Q: The target is a DUF4468 domain-containing protein from Flavobacterium branchiophilum, or possibly one domain of it: MKYFILVISLFVIENSQAQNKHFTVNEGRLTWKTTFKTAEQQVLTAIAKNNPRYFIRKNENAGKSNKVNCTCKGSSFYMEQYFDFNFKVTTQNGSYTVEVSDIVFESEGDNNTNNHLEDFVLKRGKNTSFINTPKNFANLDCFDAYFKKHFVISDAEEIMP

The starting design is a 90-residue minibinder: SAETQLRLELDKLPLYAEDEDDDDNDPEIRKVKKIVLAIIKIIKQIVNAIAGDGDLSDDEKDKIFQALINIVKAIMDAFEAFKEAKRKLR

Predicted starting complex, target first:
């Protein structure tokens, strides 16, 4: 498990924050970040074409989701709700990196209660670590699979282990 | 709906209360945590009973669920305040 040790070491070096696969916590803020290999030159356009609920901002390297859903077998009740998120795409020659943030679940009704993913997956009061249960990690794996599926483009492959 | 929001609030609590953290080394905090978990379990049973009640109107159910949301939030605020008070006494 040499690469697993390297990932932990890099996490400790960068900010001493919790990490679970592609999810990282920094000062109570949860992000999902993954890099893909691709020969495609028009990455953001390809992502937008494949995802009609994703809206690109004016600078063309970032966008938002609108009322999307991801549910896996045995997931928690909150996973059944629609959610919104922000994303940013950074391109390099031969690769692109997607960063997802501000994952917010919608409640039914107009009460404007904010249900951030952080509220369900991080320990309350410490805001720097994941709730350490198999169910919580399974819920995060569901999100990981969802984002990989939707941000991969035709020829892309995930670089991460 | 108030039922949906209540179930979301309850989802925040069981994962939080079941996980080990630094405060779990304090025997009094562990005892109170078990009591909080038992109360949350009872509240879940009440939610299911109210949701399935055929004699209550939707408006009556919604008012009950809204009150339960406030109760759950108050319980968790009290638990966090208790833990903070214990940290200061250490």
């Amino acid at each position: 498990m040499k690469y697993f040790i390297l990932v932990i070491s890099l996490f400790v070096i960068e900010n001493s924050q919790a990490q679970n696969k592609h999810f990282t916590v920094n000062e109570g803020r949860l992000t999902w970040k993954t890099t893909f290999k691709t020969a495609e030159q028009q990455v953001l356009t390809a992502i937008a074409k494949n995802n009609p609920r994703y809206f690109i901002r004016k600078n063309e390297n970032a966008g938002k989701s609108n009322k999307v859903n991801c549910t896996c077998k045995g997931s928690s009740f909150y996973m059944e709700q629609y959610f919104d998120f922000n994303f940013k795409v950074t391109t390099q020659n031969g690769s692109y990196t997607v960063e997802v943030s501000d994952i917010v679940f919608e409640s039914e009704g107009d009460n404007n209660t904010n249900n951030h993913l952080e509220d369900f997956v991080l320990k309350r009061g410490k805001n720097t670590s994941f709730i350490n249960t198999p169910k919580n990690f399974a819920n995060l794996d569901c999100f990981d699979a969802y984002f990989k599926k939707h941000f991969v483009i035709s020829d892309a492959e995930e670089i991460m282990p | 709906s108030a039922e949906t929001q209540l179930r979301l609030e309850l989802d925040k609590l069981p994962l939080y209360a079941e996980d080990e953290d630094d405060d779990d080394n304090d025997p009094e905090i562990r005892k109170v945590k078990k009591i909080v978990l038992a109360i949350i379990k009872i509240i879940k049973q009440i939610v299911n009973a109210i949701a399935g009640d055929g004699d209550l109107s939707d408006d009556e159910k919604d008012k009950i669920f809204q009150a339960l949301i406030n109760i759950v939030k108050a319980i968790m605020d009290a638990f966090e305040a208790f833990k903070e008070a214990k940290r200061k006494l250490r």

How does it sit on the target?

A: Every structure and outcome here is a computed prediction, with no assay behind it. The binder leads with its first helix, where L8 rests against the target's aromatic F77, Y78 and F120. Binder D11 hydrogen-bonds to the backbone of F77 and Y78, Q5 to S107 and N115, and K12 forms a salt bridge with D119. An acidic binder loop follows and meets the target's K123 and K126.

Q: What happens with S1A and K12P together?

A: The mutant ranks far worse than its parent, the best design so far, and is dropped. No reliable pose emerges. In the parent, S1 bonds to target E108 through its backbone, which alanine could also do, while K12 engages N115, D119 and F120. Proline removes that charge and tends to break helices, so it is the likelier cause, though the changes are not separated.

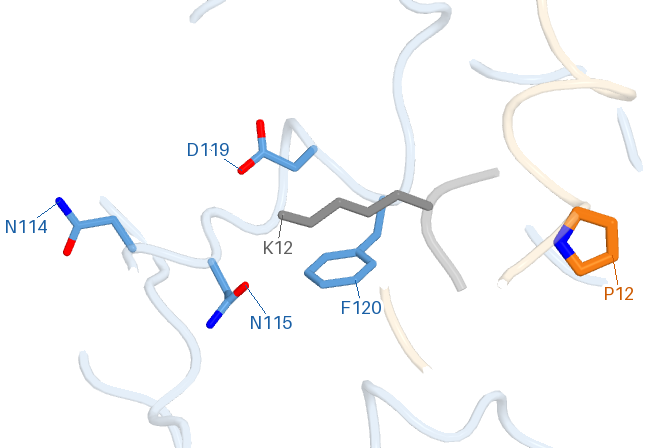
K12P laid onto the parent's pose near target N115, D119 and F120, with the old side chain gray, the new one orange and target residues blue. The close-ups each come from a single predicted structure, whose polar contacts are dashed; the discussion ignores those that don't recur across predictions.

Q: And D22E, in the acidic loop?

A: It is predicted to be harmless but no help, so the parent stays. Glutamate keeps aspartate's salt bridge with target K126, which suggests that either length of acid can reach.

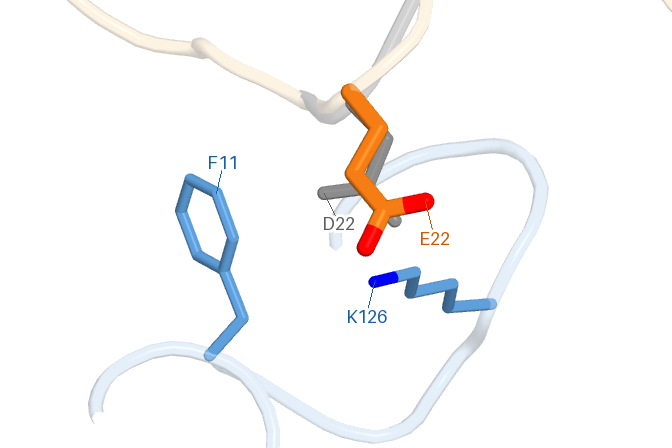
D22E with target F11 and K126.

Q: What about E80A, in the third helix?

A: The ranking hardly moves, and the change is not kept. E80 lies against target R124, and alanine gives up that contact, which appears dispensable.

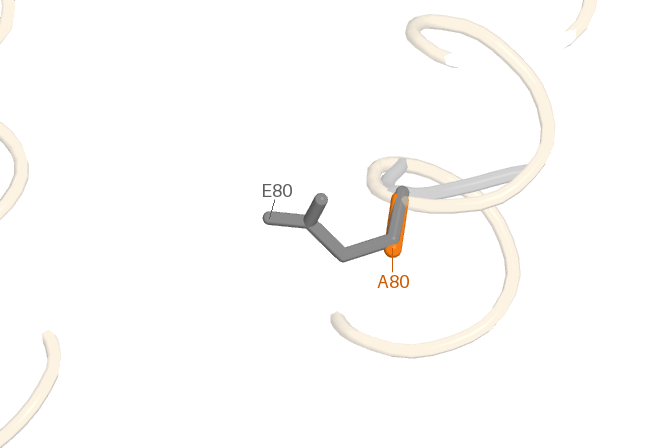
E80A, with no target residue near enough to draw.

Q: How do Q5H and L8R fare in the first helix?

A: They come out far behind in the prediction and are discarded. The mutant has no trustworthy placement. Histidine may not reproduce Q5's hydrogen bonds to target S107 and N115, and arginine puts a charge where L8 meets the aromatic patch. Either could be responsible.

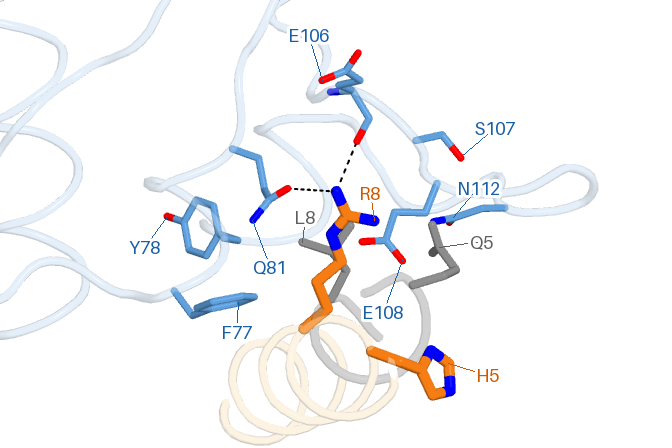
L8R and Q5H near target F77, Y78, S107 and E108.

Q: What do Y16Q, in the first helix, and M76A, in the third, do?

A: This mutant scores above the parent and replaces it. Y16 lies against target R124, whereas glutamine only grazes T133. Position 76 brushes R124 both before and after. Binder R87 now sits near the like-charged K126, and the contacts from binder L15 to I131 and D19 to K123 disappear. None of this explains the gain, and neither change can take the credit alone.

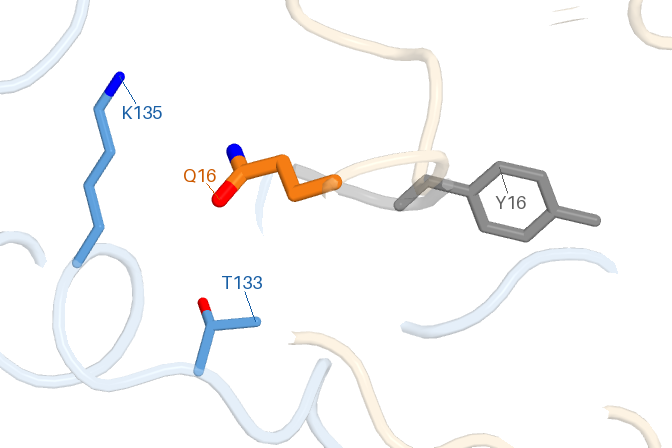
Y16Q with target T133 and K135.

Q: And I40V with I43L, in the second helix?

A: They rank level with the parent and are not retained. Both are conservative hydrophobic swaps with no lasting target contact. Elsewhere, binder L15 settles against Y78 and F120, and Q16 bonds to the backbone of L122, without improving the outcome.

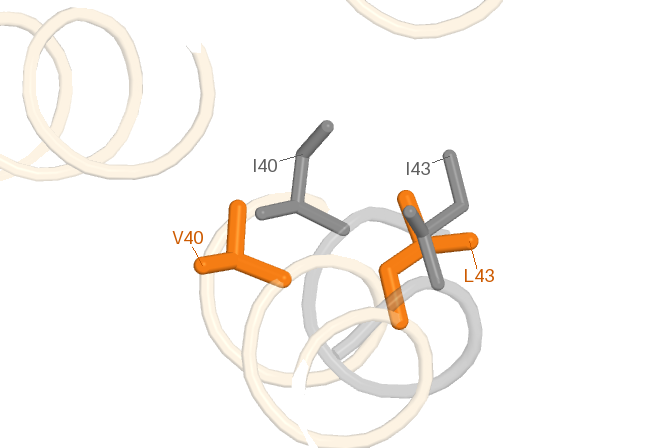
I40V and I43L, with no target residue in drawing range.

Q: Does D53S, in a loop, matter?

A: It is predicted to be harmless, and the parent stands. Neither side chain holds on to the target, so this charge seems unimportant.

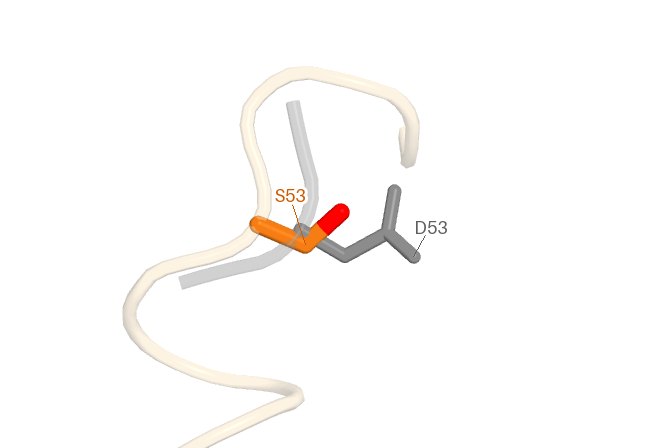
D53S, shown without any nearby target residue.

Q: What about reversing a charge with K31E?

A: The mutant scores about the same and is set aside. This second-helix position stays off the interface with either charge. A hydrogen bond appears between binder Q66 and target N111, to no evident benefit.

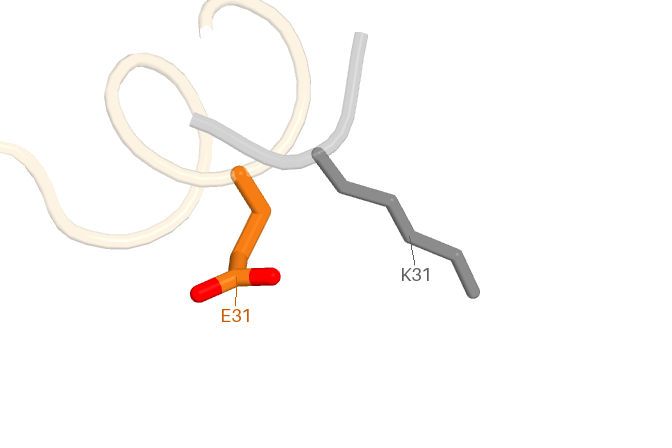
K31E, with no target residue close by.

Q: What comes of E9H and P14Y, both in the first helix?

A: Together they are predicted to be helpful, and the mutant becomes the parent. E9 lightly touches target T113 and N115, and P14 rests on R124, yet neither replacement makes a stable contact. Instead, binder L15 gains Y78 and F120, and Q16 bonds to the backbone of L122, while Q5 loses T113 and N115 and D11 no longer leans on Y78. Removing proline may let the helix form more regularly. The new contacts alone are a weak explanation, since they also appear with I40V and I43L.

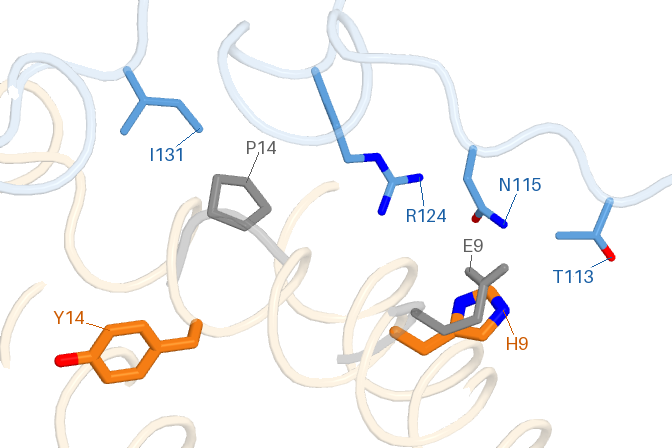
E9H and P14Y with target T113, N115, R124 and I131.

Q: How about E20L, in the loop, with E80D?

A: The pair ranks worse and is not carried forward. D80 gains a salt bridge with target R124, but L20 loses E20's backbone hydrogen bond and side contact with N132. Neighboring binder D21 also lets go of K123 and N132, while E18 picks up T133. Leucine may unsettle the loop, although E80D could contribute too.

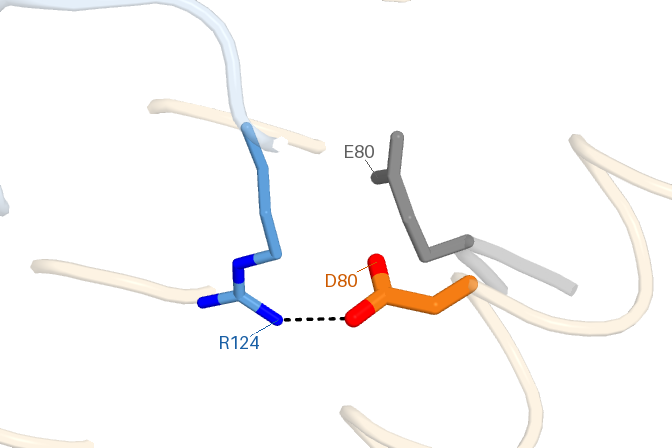
E80D beside target R124.

Q: And H9E, which restores the original glutamate?

A: It comes out ahead in the prediction, giving a new parent. Glutamate regains its light touch on target T113 and N115, and binder S1, T4 and Q5 all gain contacts with S107, so the start of the helix may be better seated. This also points to P14Y as the useful half of the earlier pair.

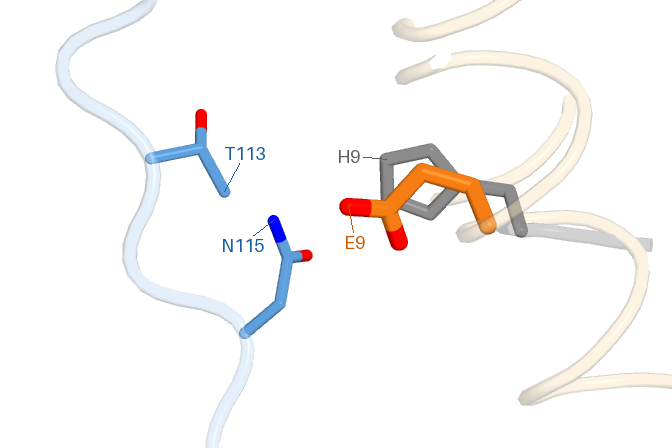
H9E next to target T113 and N115.

Q: What does D22E do on this parent?

A: Again it makes no real difference and is left out. Here neither acid at position 22 keeps a target contact. Binder E20 gains a backbone hydrogen bond to N132, while D21 loses its bond to that residue and some contact with K123.

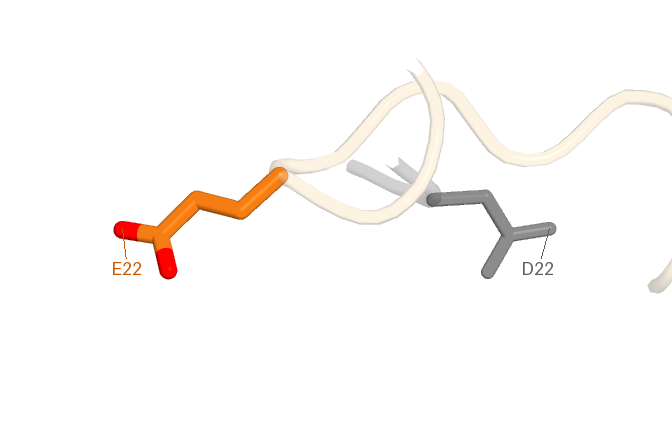
D22E, with no target residue near enough to show.

Q: And E28D, in the second helix?

A: It ranks alongside the parent, which stays. The side chain shortens but keeps its charge, and neither version engages the target.

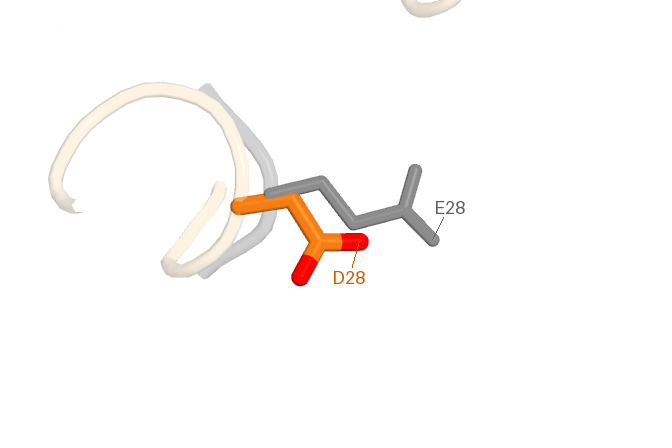
E28D, with no target residue within drawing distance.

Q: What is predicted for K12Y with the loop change D19E?

A: The mutant scores far below the parent and is dropped. Its pose is too uncertain to read. Tyrosine cannot supply K12's salt bridge with target D119, and a longer acid may disturb D19's fit with K123, I131 and N132. Both mutants that replace K12 fare very poorly, which suggests the lysine matters, but each carries another change.

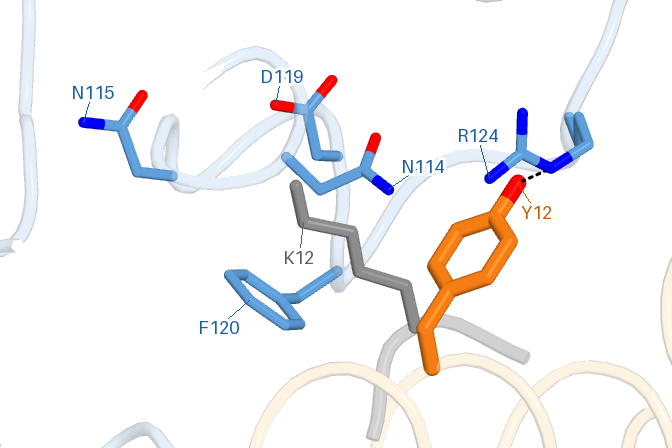
K12Y near target N115, D119, F120 and R124.

Q: What about Q16I on its own?

A: It is predicted to be harmful, so glutamine remains. In this parent, Q16 hydrogen-bonds to the backbone of target L122 and R124 and lies against R124 and I131. Isoleucine keeps only the nonpolar contact with R124, and binder S1, T4 and Q5 lose contacts with S107. The site seems to suit a flexible amide that can reach the backbone, which fits the earlier move away from tyrosine.

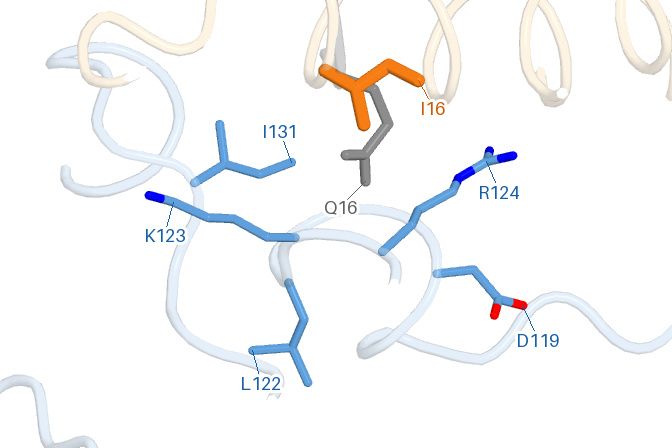
Q16I among target L122, K123, R124 and I131.

Q: How do E20K, in the loop, and V32A, in the second helix, compare?

A: They come out even with the parent and are not adopted. K20 preserves the backbone hydrogen bond with target N132 and adds contact with N132 and P134, while position 32 stays off the interface. A backbone bond needs no particular charge, which may be why lysine is tolerated.

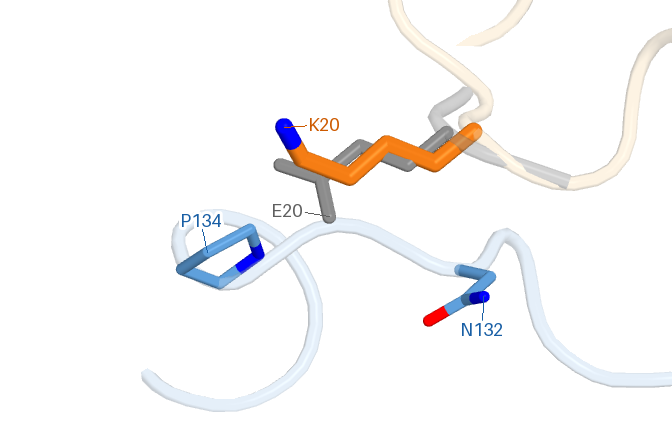
E20K with target N132 and P134.

Q: Does Q45E have an effect?

A: The prediction is essentially unchanged, and so is the parent. The added charge falls on the second helix, at a position with no persistent target contact.

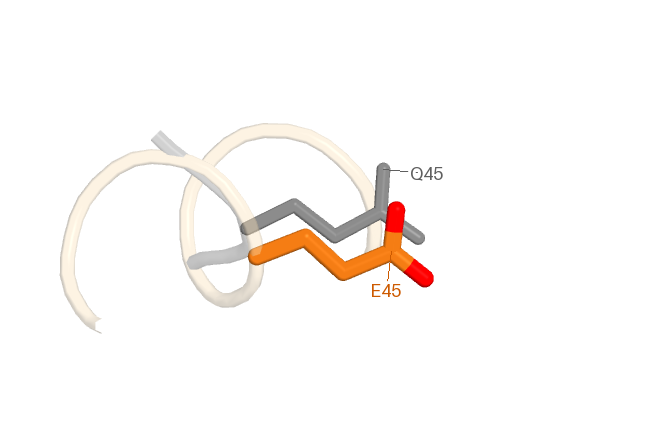
Q45E, with no target residue close enough to include.

Q: And A2V with T4Y, at the start of the first helix?

A: This mutant ranks far worse and is discarded. Position 2 has no lasting target contact either way. T4 sits against target S107 and hydrogen-bonds to E108, whereas tyrosine lies against F77 and Q81. Binder L8 also gains Q81, but S1 and Q5 lose their bonds to S107. The bulky ring probably pulls the helix tip off that loop, though A2V is not ruled out.

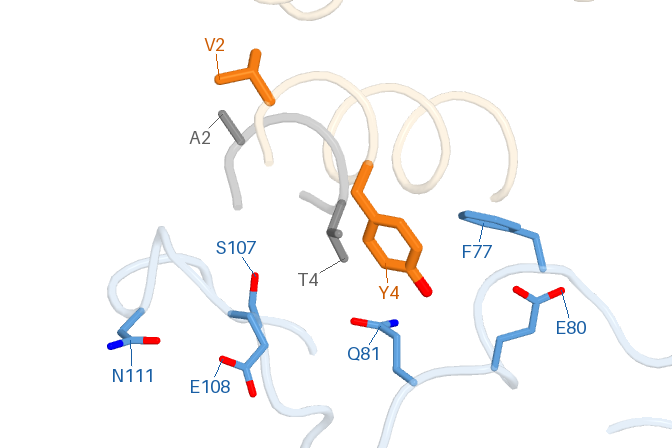
T4Y and A2V near target F77, Q81, S107 and E108.

Q: Which design is best overall?

A: The one reached through H9E, which differs from the start by P14Y, Y16Q and M76A. It ranks far better than the starting design, and its interface is predicted with confidence.

Its sequence is: SAETQLRLELDKLYLQAEDEDDDDNDPEIRKVKKIVLAIIKIIKQIVNAIAGDGDLSDDEKDKIFQALINIVKAIADAFEAFKEAKRKLR

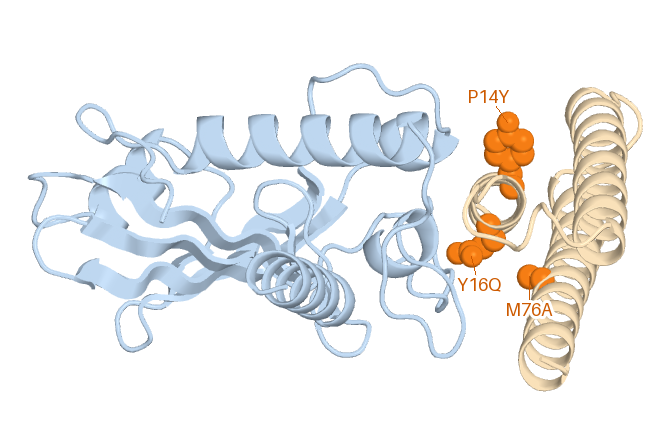
The whole final complex, with the target pale blue, the binder pale orange and side chains that differ from the start as orange spheres.

Q: What does this target want from a binder?

A: The predictions favor a helix that covers the target's F77, Y78 and F120 with nonpolar side chains, here L8 and L15, with R7 also resting on F77. Polar residues surround that patch. Binder S1, a small T4 and Q5 hold the S107 and E108 loop, D11 bonds to the backbone of F77 and Y78, and a positive K12 pairs with D119. Q16 offers an amide to the backbone of L122 and R124. Glutamate is preferred to histidine at position 9, and tyrosine to proline at 14.

Beyond the helix, acidic D19 and D21 meet target K123, and the backbone of position 20 bonds with N132. Binder D77 and E80 border R124, though E80 looks optional. The changes tried in the second helix make little difference.

The predictions argue against isoleucine at 16. Less firmly, because these changes come in pairs, they also disfavor bulk at 4, histidine at 5, a charge at 8, leucine at 20 and losing the lysine at 12.